Target, UPF0122 protein NCTC13149_01053 from Peptoniphilus: MEDKFFRINTLMDFYGSLLPQKQRRVMSMYYIYDCSLNEIANEFNISKQAVSDNMKRAENNLENYEKKLKLIDITKKRDKETLLKKEKLEKYFDEFEKNSREYDKVLYKKIKTLILE

Starting nanobody, numbered sequentially along its chain: QVKLEESGGGLVQAGGSLRLSCAASERSSSILNMAWFRQAPGAEREFVAVIMMKRGRTYYADSVKGRFTISRDNAKVTVYLQMNNLKREDTAVYFCAVGLRPGFVTNPARMDYWGQGTQVTVSS

Modelled complex:
């Protein structure tokens, strides 16, 4: 089983906005900002058990959203393809710079920056 | 904008140790995590380790668990990677990265800023 903290952190990125606002605030403090249960309990003036119960409900909601929508899998595949494309472009830019004698360096740099950033 | 400076790379014999460090040039409460990635020649950039900056929770790639330790110094916004029992397969350019938003902390495409990298070479 992968680390739960980092899985739920990722689910919050995709689905956090679908949570009820109270659930989203508690979950953000814990999984995004890495706050302790005590800090959250103090912030909302509730017990640590109440925080934990709220979080369990939110975690279940997030997992159900991913079960139905599978955005993590889709995005992971797309991001991998994008990274590979960028790495290939960086190599081609390097080859061009090494093998080309004369070119408009100012325009070239603008184009390279636009494409790689 | 966050600028990252890596140091500590070099040549080491198999079984040896190295300690990498990465200092962020700008202090910001918006830095949520700092991570190390590595890239061997001809390979994809791969995740090594991440640390959440507030409480220090850590996560490691399976290939380095038990051998590498990531740690931090929040006063300086600096992260370290202690690499023990190094293997030839660990040879790569090691990159420091920062995340300002939640996301796939193990996915290089989701990191917001990168260092220039430091070479680690493990000889047999």
């Amino acid at each position: 089983m992968e680390d739960k903290f980092f899985r739920i952190n990722t689910l919050m990125d995709f689905y956090g906005s679908l949570l009820p606002q109270k659930q989203r605030r508690v979950m953000s403090m814990y999984y995004i900002y890495d706050c302790s249960l005590n800090e959250i309990a103090n912030e909302f003036n509730i017990s640590k058990q109440a925080v934990s119960d709220n979080m369990k409900r939110a975690e279940n909601n997030l997992e159900n959203y991913e079960k139905k929508l599978k955005l993590i899998d889709i995005t992971k595949k797309r991001d991998k393809e994008t990274l590979l494309k960028k790495e290939k472009l960086e190599k081609y830019f390097d080859e061009f710079e090494k093998n080309s004698r004369e070119y408009d360096k100012v325009l070239y740099k603008k184009i390279k920056t636009l494409i790689l950033e | 904008q966050v600028k990252l400076e890596e140091s500590g790379g070099g040549l080491v014999q198999a079984g040896g140790s190295l300690r990498l460090s990465c200092a962020a040039s700008e202090r910001s409460s918006s830095i949520l995590n700092m991570a190390w990635f590595r890239q061997a020649p001809g390979a994809e950039r791969e995740f090594v380790a991440v640390i959440m900056m507030k409480r220090g929770r850590t996560y490691y790639a399976d290939s380095v668990k038990g051998r590498f330790t990531i740690s931090r110094d929040n006063a300086k916004v600096t992260v370290y990677l202690q690499m023990n029992n190094l293997k030839r397969e660990d040879t790569a350019v090691y990159f420091c990265a920062v995340g300002l938003r939640p996301g796939f902390v193990t996915n290089p495409a989701r990191m917001d800023y990168w260092g220039q990298g430091t070479q680690v070479t493990v000889s047999s």

Every structure here is modelled, and every effect on binding is a computational judgment of that model rather than a measurement.

## Position 103

Q: What does G103D do in CDR3?

A: Predicted binding is about the same. Gly103's backbone hydrogen bonds to the target's Asn9 and Thr10 disappear, and Asp103 sits near the like-charged target Asp13. A new salt bridge from binder Arg55 to target Asp34 may compensate. The starting design remains the parent.

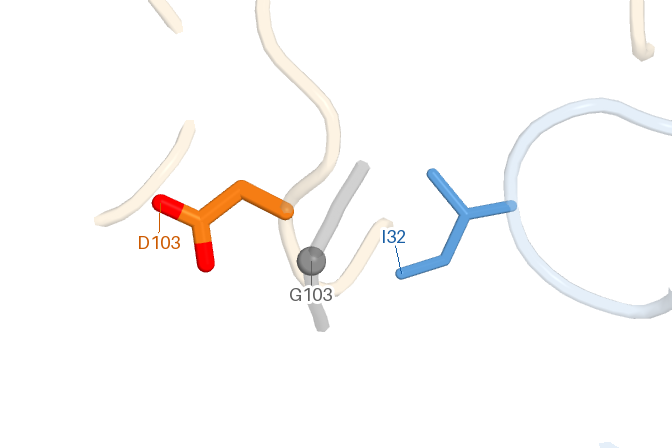
G103D near target Ile32, with the old binder overlaid on the new pose: old side chain gray, new orange, target blue. Throughout, dashed lines are the polar contacts of just the one model drawn; only those that persist from model to model count as bonds in the text.

## Positions 103 and 106

Q: How does G103E+T106F fare in CDR3?

A: Computed binding goes up. Glu103 also gives up the glycine's hydrogen bonds and approaches target Asp13. Thr106 had no steady contact, whereas Phe106 packs against target Phe6 and Asn9. That aromatic packing is the likelier benefit, though neither substitution is tested alone. This variant becomes the parent.

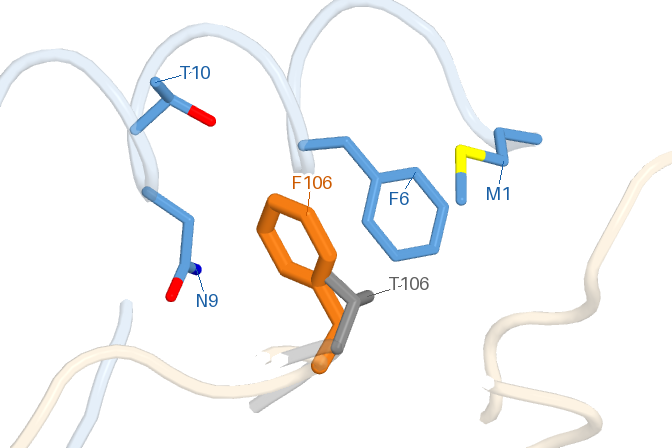
T106F with target Met1, Phe6, Asn9 and Thr10, the old binder overlaid on the new pose.

## Position 54

Q: Does K54R in CDR2 make a difference?

A: The variant ranks about level with the parent. Like lysine, Arg54 forms a salt bridge to target Glu39 and lies against Asp34 and Cys35, now reaching Tyr33 too. Either positive side chain seems to serve, and Lys54 stays.

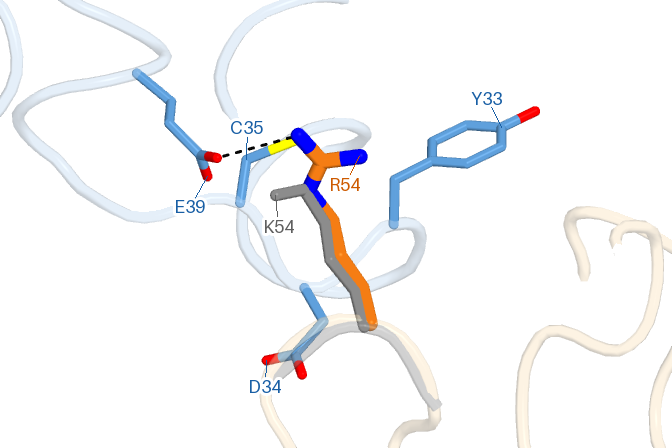
K54R with target Tyr33, Asp34, Cys35 and Glu39.

## Position 55

Q: What follows from R55G in CDR2?

A: A predicted loss. Glycine keeps the backbone hydrogen bond to target Asp34, but arginine's packing along the target's Asp34, Cys35 and Ser36 loop is gone. The side chain appears to matter in its own right, and Arg55 is retained.

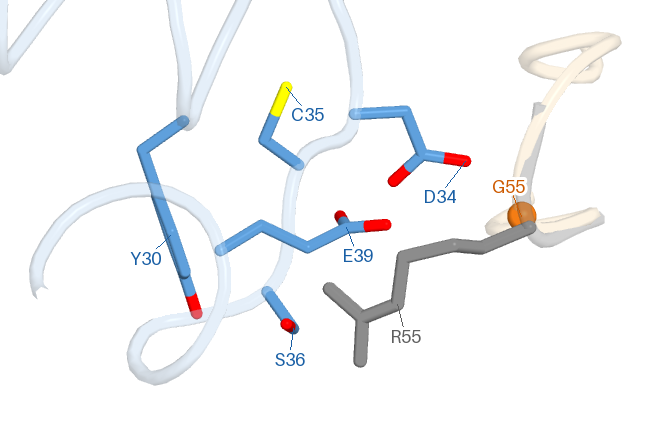
R55G with target Tyr30, Asp34, Cys35, Ser36 and Glu39.

## Position 106

Q: What happens with F106Y in CDR3?

A: Predicted binding is weaker. Tyr106 keeps phenylalanine's contacts with target Phe6 and Asn9 and adds Phe5, so lost contacts are not the explanation. Perhaps the hydroxyl is costly to bury in this oily patch without a partner. Phe106 stays.

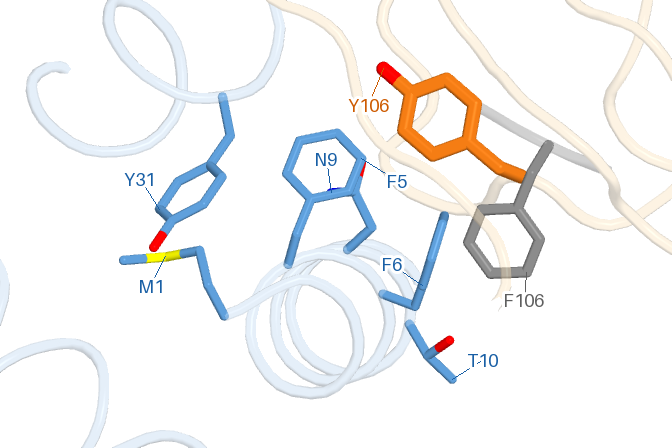
F106Y with target Met1, Phe5, Phe6, Asn9, Thr10 and Tyr31.

## Position 59

Q: How does Y59R in CDR2 compare?

A: It ranks worse. Arg59 packs against target Phe5 and Phe6, as tyrosine did, and adds a salt bridge to Asp3. That pairing may not repay placing a long, charged side chain beside hydrophobic rings. The parent is unchanged.

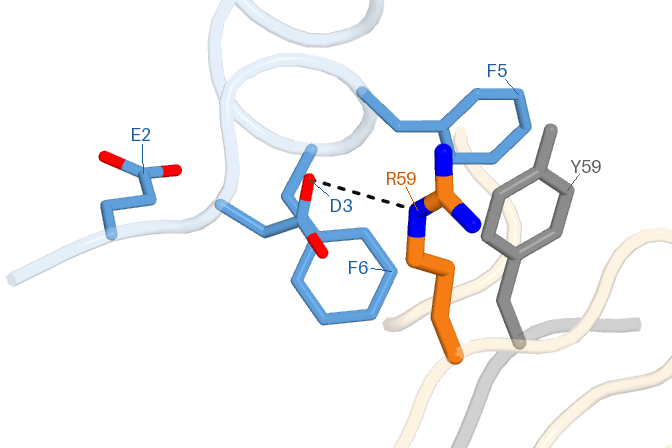
Y59R with target Glu2, Asp3, Phe5 and Phe6.

## Position 105

Q: What is the effect of V105G in CDR3?

A: A predicted gain. Val105 only grazed target Asn9, while Gly105 makes a backbone hydrogen bond to it. Binder Glu103 also no longer sits close to target Asp13. Removing the side chain plausibly lets the loop settle against the target helix. The substitution is carried forward.

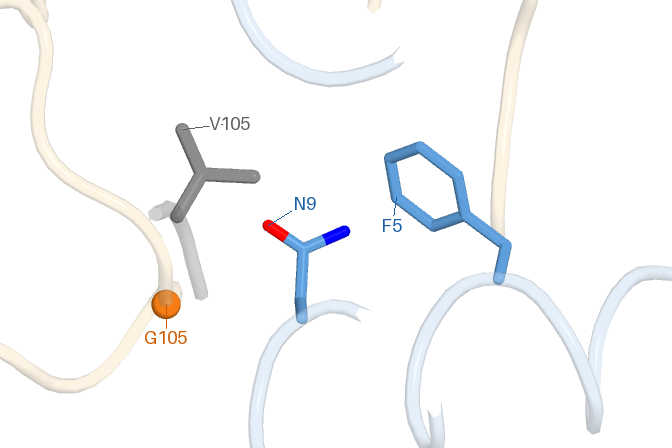
V105G with target Phe5 and Asn9.

## Positions 52 and 102

Q: What about M52I+P102W, in CDR2 and CDR3?

A: Computed binding goes down sharply. Met52 touched target Ile32 and Asp34, but Ile52 reaches only Asp34. Pro102 rested on target Tyr33, while Trp102 finds no steady partner. Hydrogen bonds from binder Gly56 to target Asp34 and binder Arg57 to target Tyr30 also vanish. This variant cannot apportion the blame, and it is dropped.

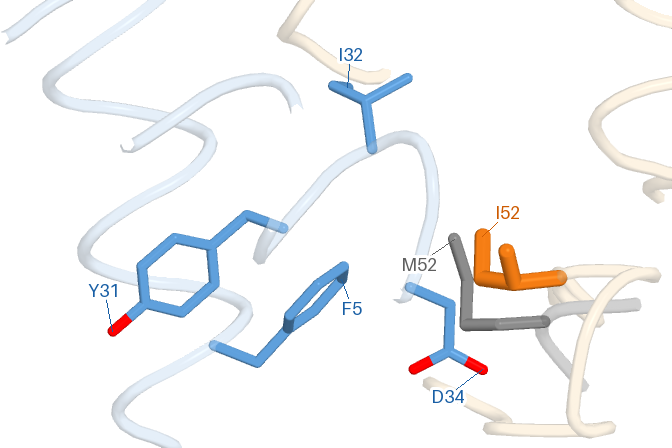
M52I with target Phe5, Tyr31, Ile32 and Asp34.

## Positions 104 and 106

Q: Where does F104D+F106N in CDR3 lead?

A: To a large predicted loss. Phe104 nestled among the target's Asn9, Met12, Asp13, Met27, Ser28, Tyr31 and Ile32, whereas Asp104 holds no steady contact. Asn106 gives up the packing on target Phe5 and Phe6, merely brushing Ile32, and the binder shifts position. Together the rings probably anchor CDR3 in a way small polar groups cannot. Both phenylalanines stay.

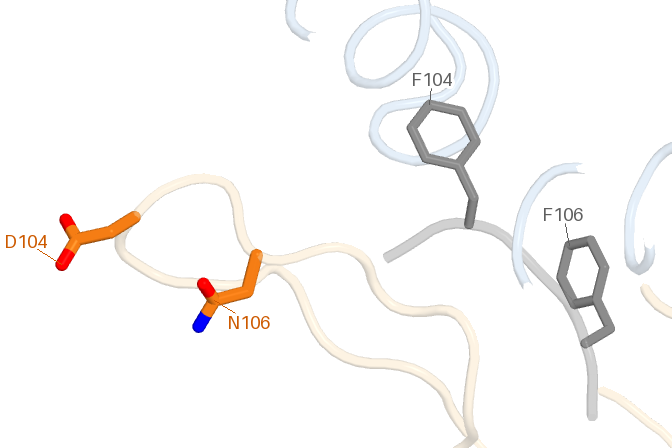
F104D+F106N, the old binder overlaid on the new pose, with no target residue near enough to draw.

## Positions 52 and 57

Q: What comes of M52H+R57I in CDR2?

A: The variant is expected to be a much weaker binder, and it cannot be placed reliably on the target. In the parent, Met52 packs against target Ile32 and Asp34, while Arg57 hydrogen-bonds to target Tyr30, including its backbone, and forms a salt bridge with Asp34. Isoleucine cannot supply those polar links, but histidine may also contribute to the loss. Neither is kept.

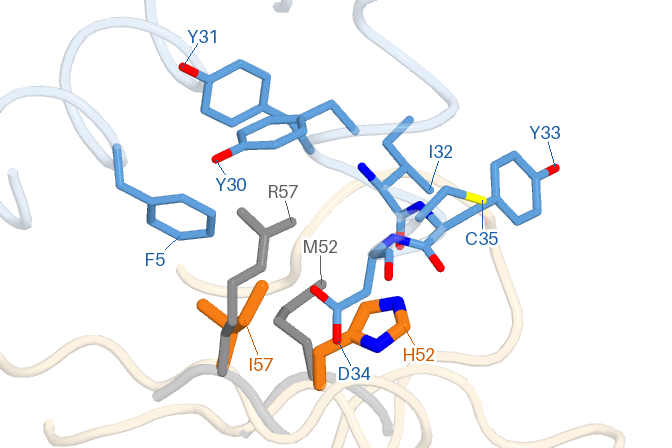
M52H+R57I overlaid on the parent's pose, with target Phe5 and Tyr30 through Cys35.

## Positions 104 and 105

Q: How does CDR3 respond to F104Y+G105T?

A: Computed binding goes down. Tyr104 gains a hydrogen bond to target Ser28 but loses phenylalanine's contacts with Met27 and Tyr31. Thr105 trades glycine's hydrogen bond to target Asn9 for packing on Asp13, which binder Glu103 again approaches. Either substitution could unseat the loop, and the parent stands.

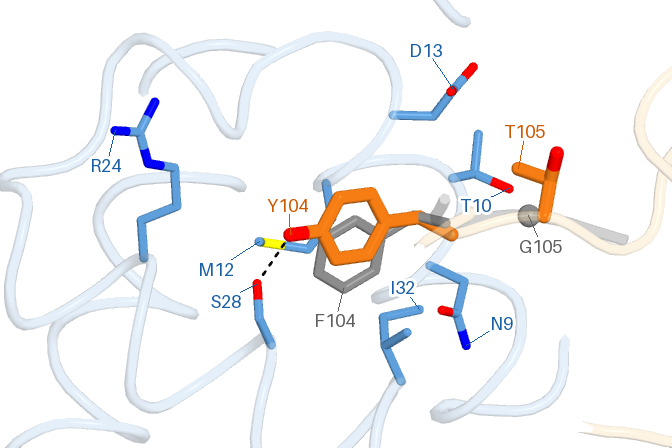
F104Y+G105T with target Asn9, Thr10, Met12, Asp13, Arg24, Ser28 and Ile32.

## Position 52

Q: What does M52I do by itself?

A: It ranks far worse, with no trustworthy placement on the target. This substitution alone is thus enough for a large predicted loss, leaving the effect of P102W unknown. Flexible, unbranched methionine may fit against target Ile32 and Asp34 in a way branched isoleucine cannot. Met52 is retained.

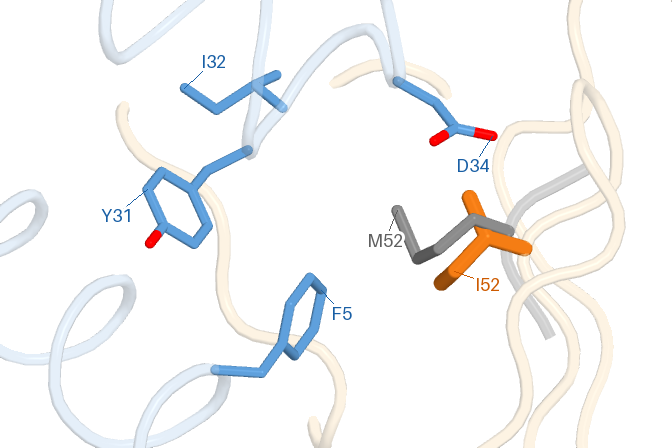
M52I with target Phe5, Tyr31, Ile32 and Asp34.

## Position 59 again

Q: And Y59T in CDR2?

A: Predicted binding is stronger. Thr59 preserves tyrosine's contacts with target Phe5 and Phe6, and the binder's Met52 and Arg57 now reach Phe5 as well. A compact side chain may let CDR2 close in where tyrosine or arginine holds it off. This is the new parent.

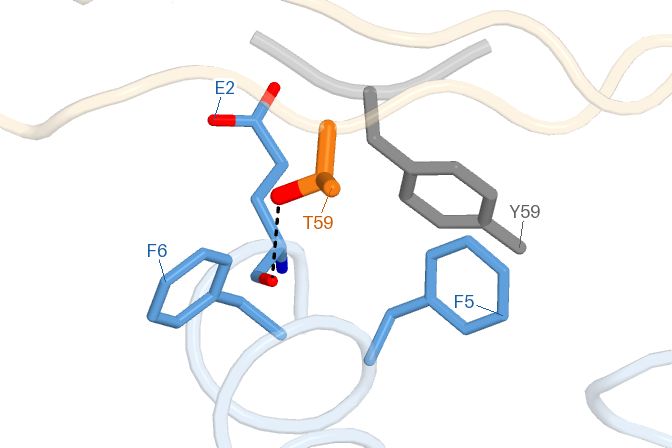
Y59T with target Glu2, Phe5 and Phe6.

## Position 106 again

Q: What does F106L bring to CDR3?

A: The variant is expected to be a weaker binder. Leu106 touches the same target residues, Phe5, Phe6 and Asn9, but binder Thr59 loses contact with Phe6. A flat ring probably fits this aromatic patch better than an aliphatic group. Phe106 remains.

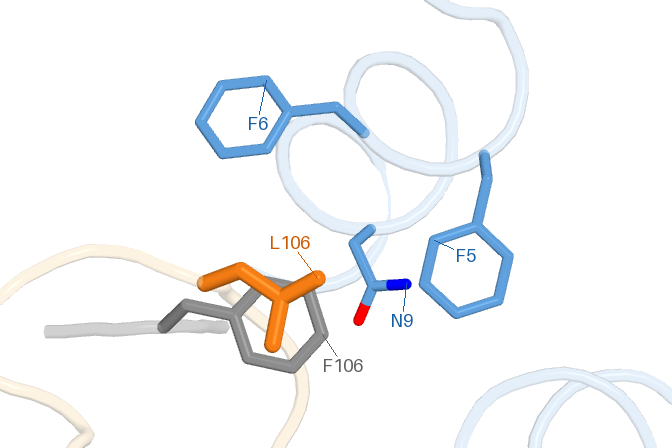
F106L with target Phe5, Phe6 and Asn9.

## Position 58

Q: Does T58I in CDR2 matter?

A: Computed binding is essentially unchanged. Threonine and isoleucine both only skim target Phe5, so extra hydrophobicity seems to have little to work on. Thr58 stays.

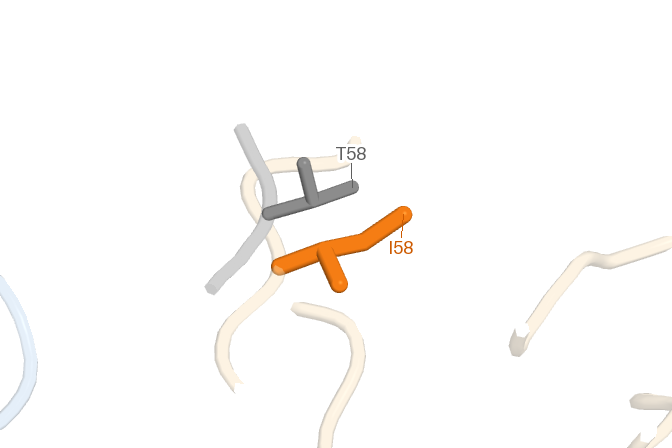
T58I, with no target residue near enough to draw.

## What the target favors

The best design carries Y59T+G103E+V105G+T106F and ranks far better than the start, with a confidently predicted interface.

Final sequence: QVKLEESGGGLVQAGGSLRLSCAASERSSSILNMAWFRQAPGAEREFVAVIMMKRGRTTYADSVKGRFTISRDNAKVTVYLQMNNLKREDTAVYFCAVGLRPEFGFNPARMDYWGQGTQVTVSS

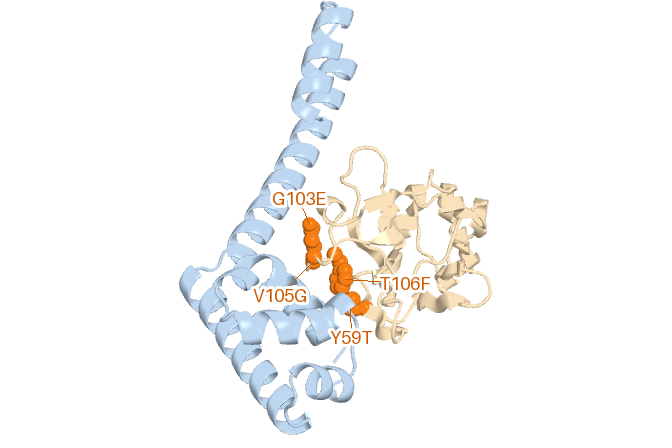
The final complex, target pale blue and binder pale orange, with side chains that differ from the start as orange spheres.

In CDR3, the predictions favor phenylalanine at 104, lodged among the target's Met12, Met27, Tyr31 and Ile32, and at 106, against target Phe5 and Phe6. Between them, glycine at 105 offers its backbone to target Asn9.

In CDR2, they favor unbranched Met52 against target Ile32, a positive residue at 54 for target Glu39, Arg55 along the target's Asp34 loop, and compact Thr59 beside target Phe5. Arg57 links target Tyr30 and Asp34, though it is never changed alone. Position 58 appears tolerant.

They disfavor isoleucine at 52, glycine at 55, arginine at 59, tyrosine or leucine at 106, and replacing both CDR3 phenylalanines with small polar residues. An added salt bridge or hydrogen bond does not ensure a predicted gain when it comes with a poorer fit.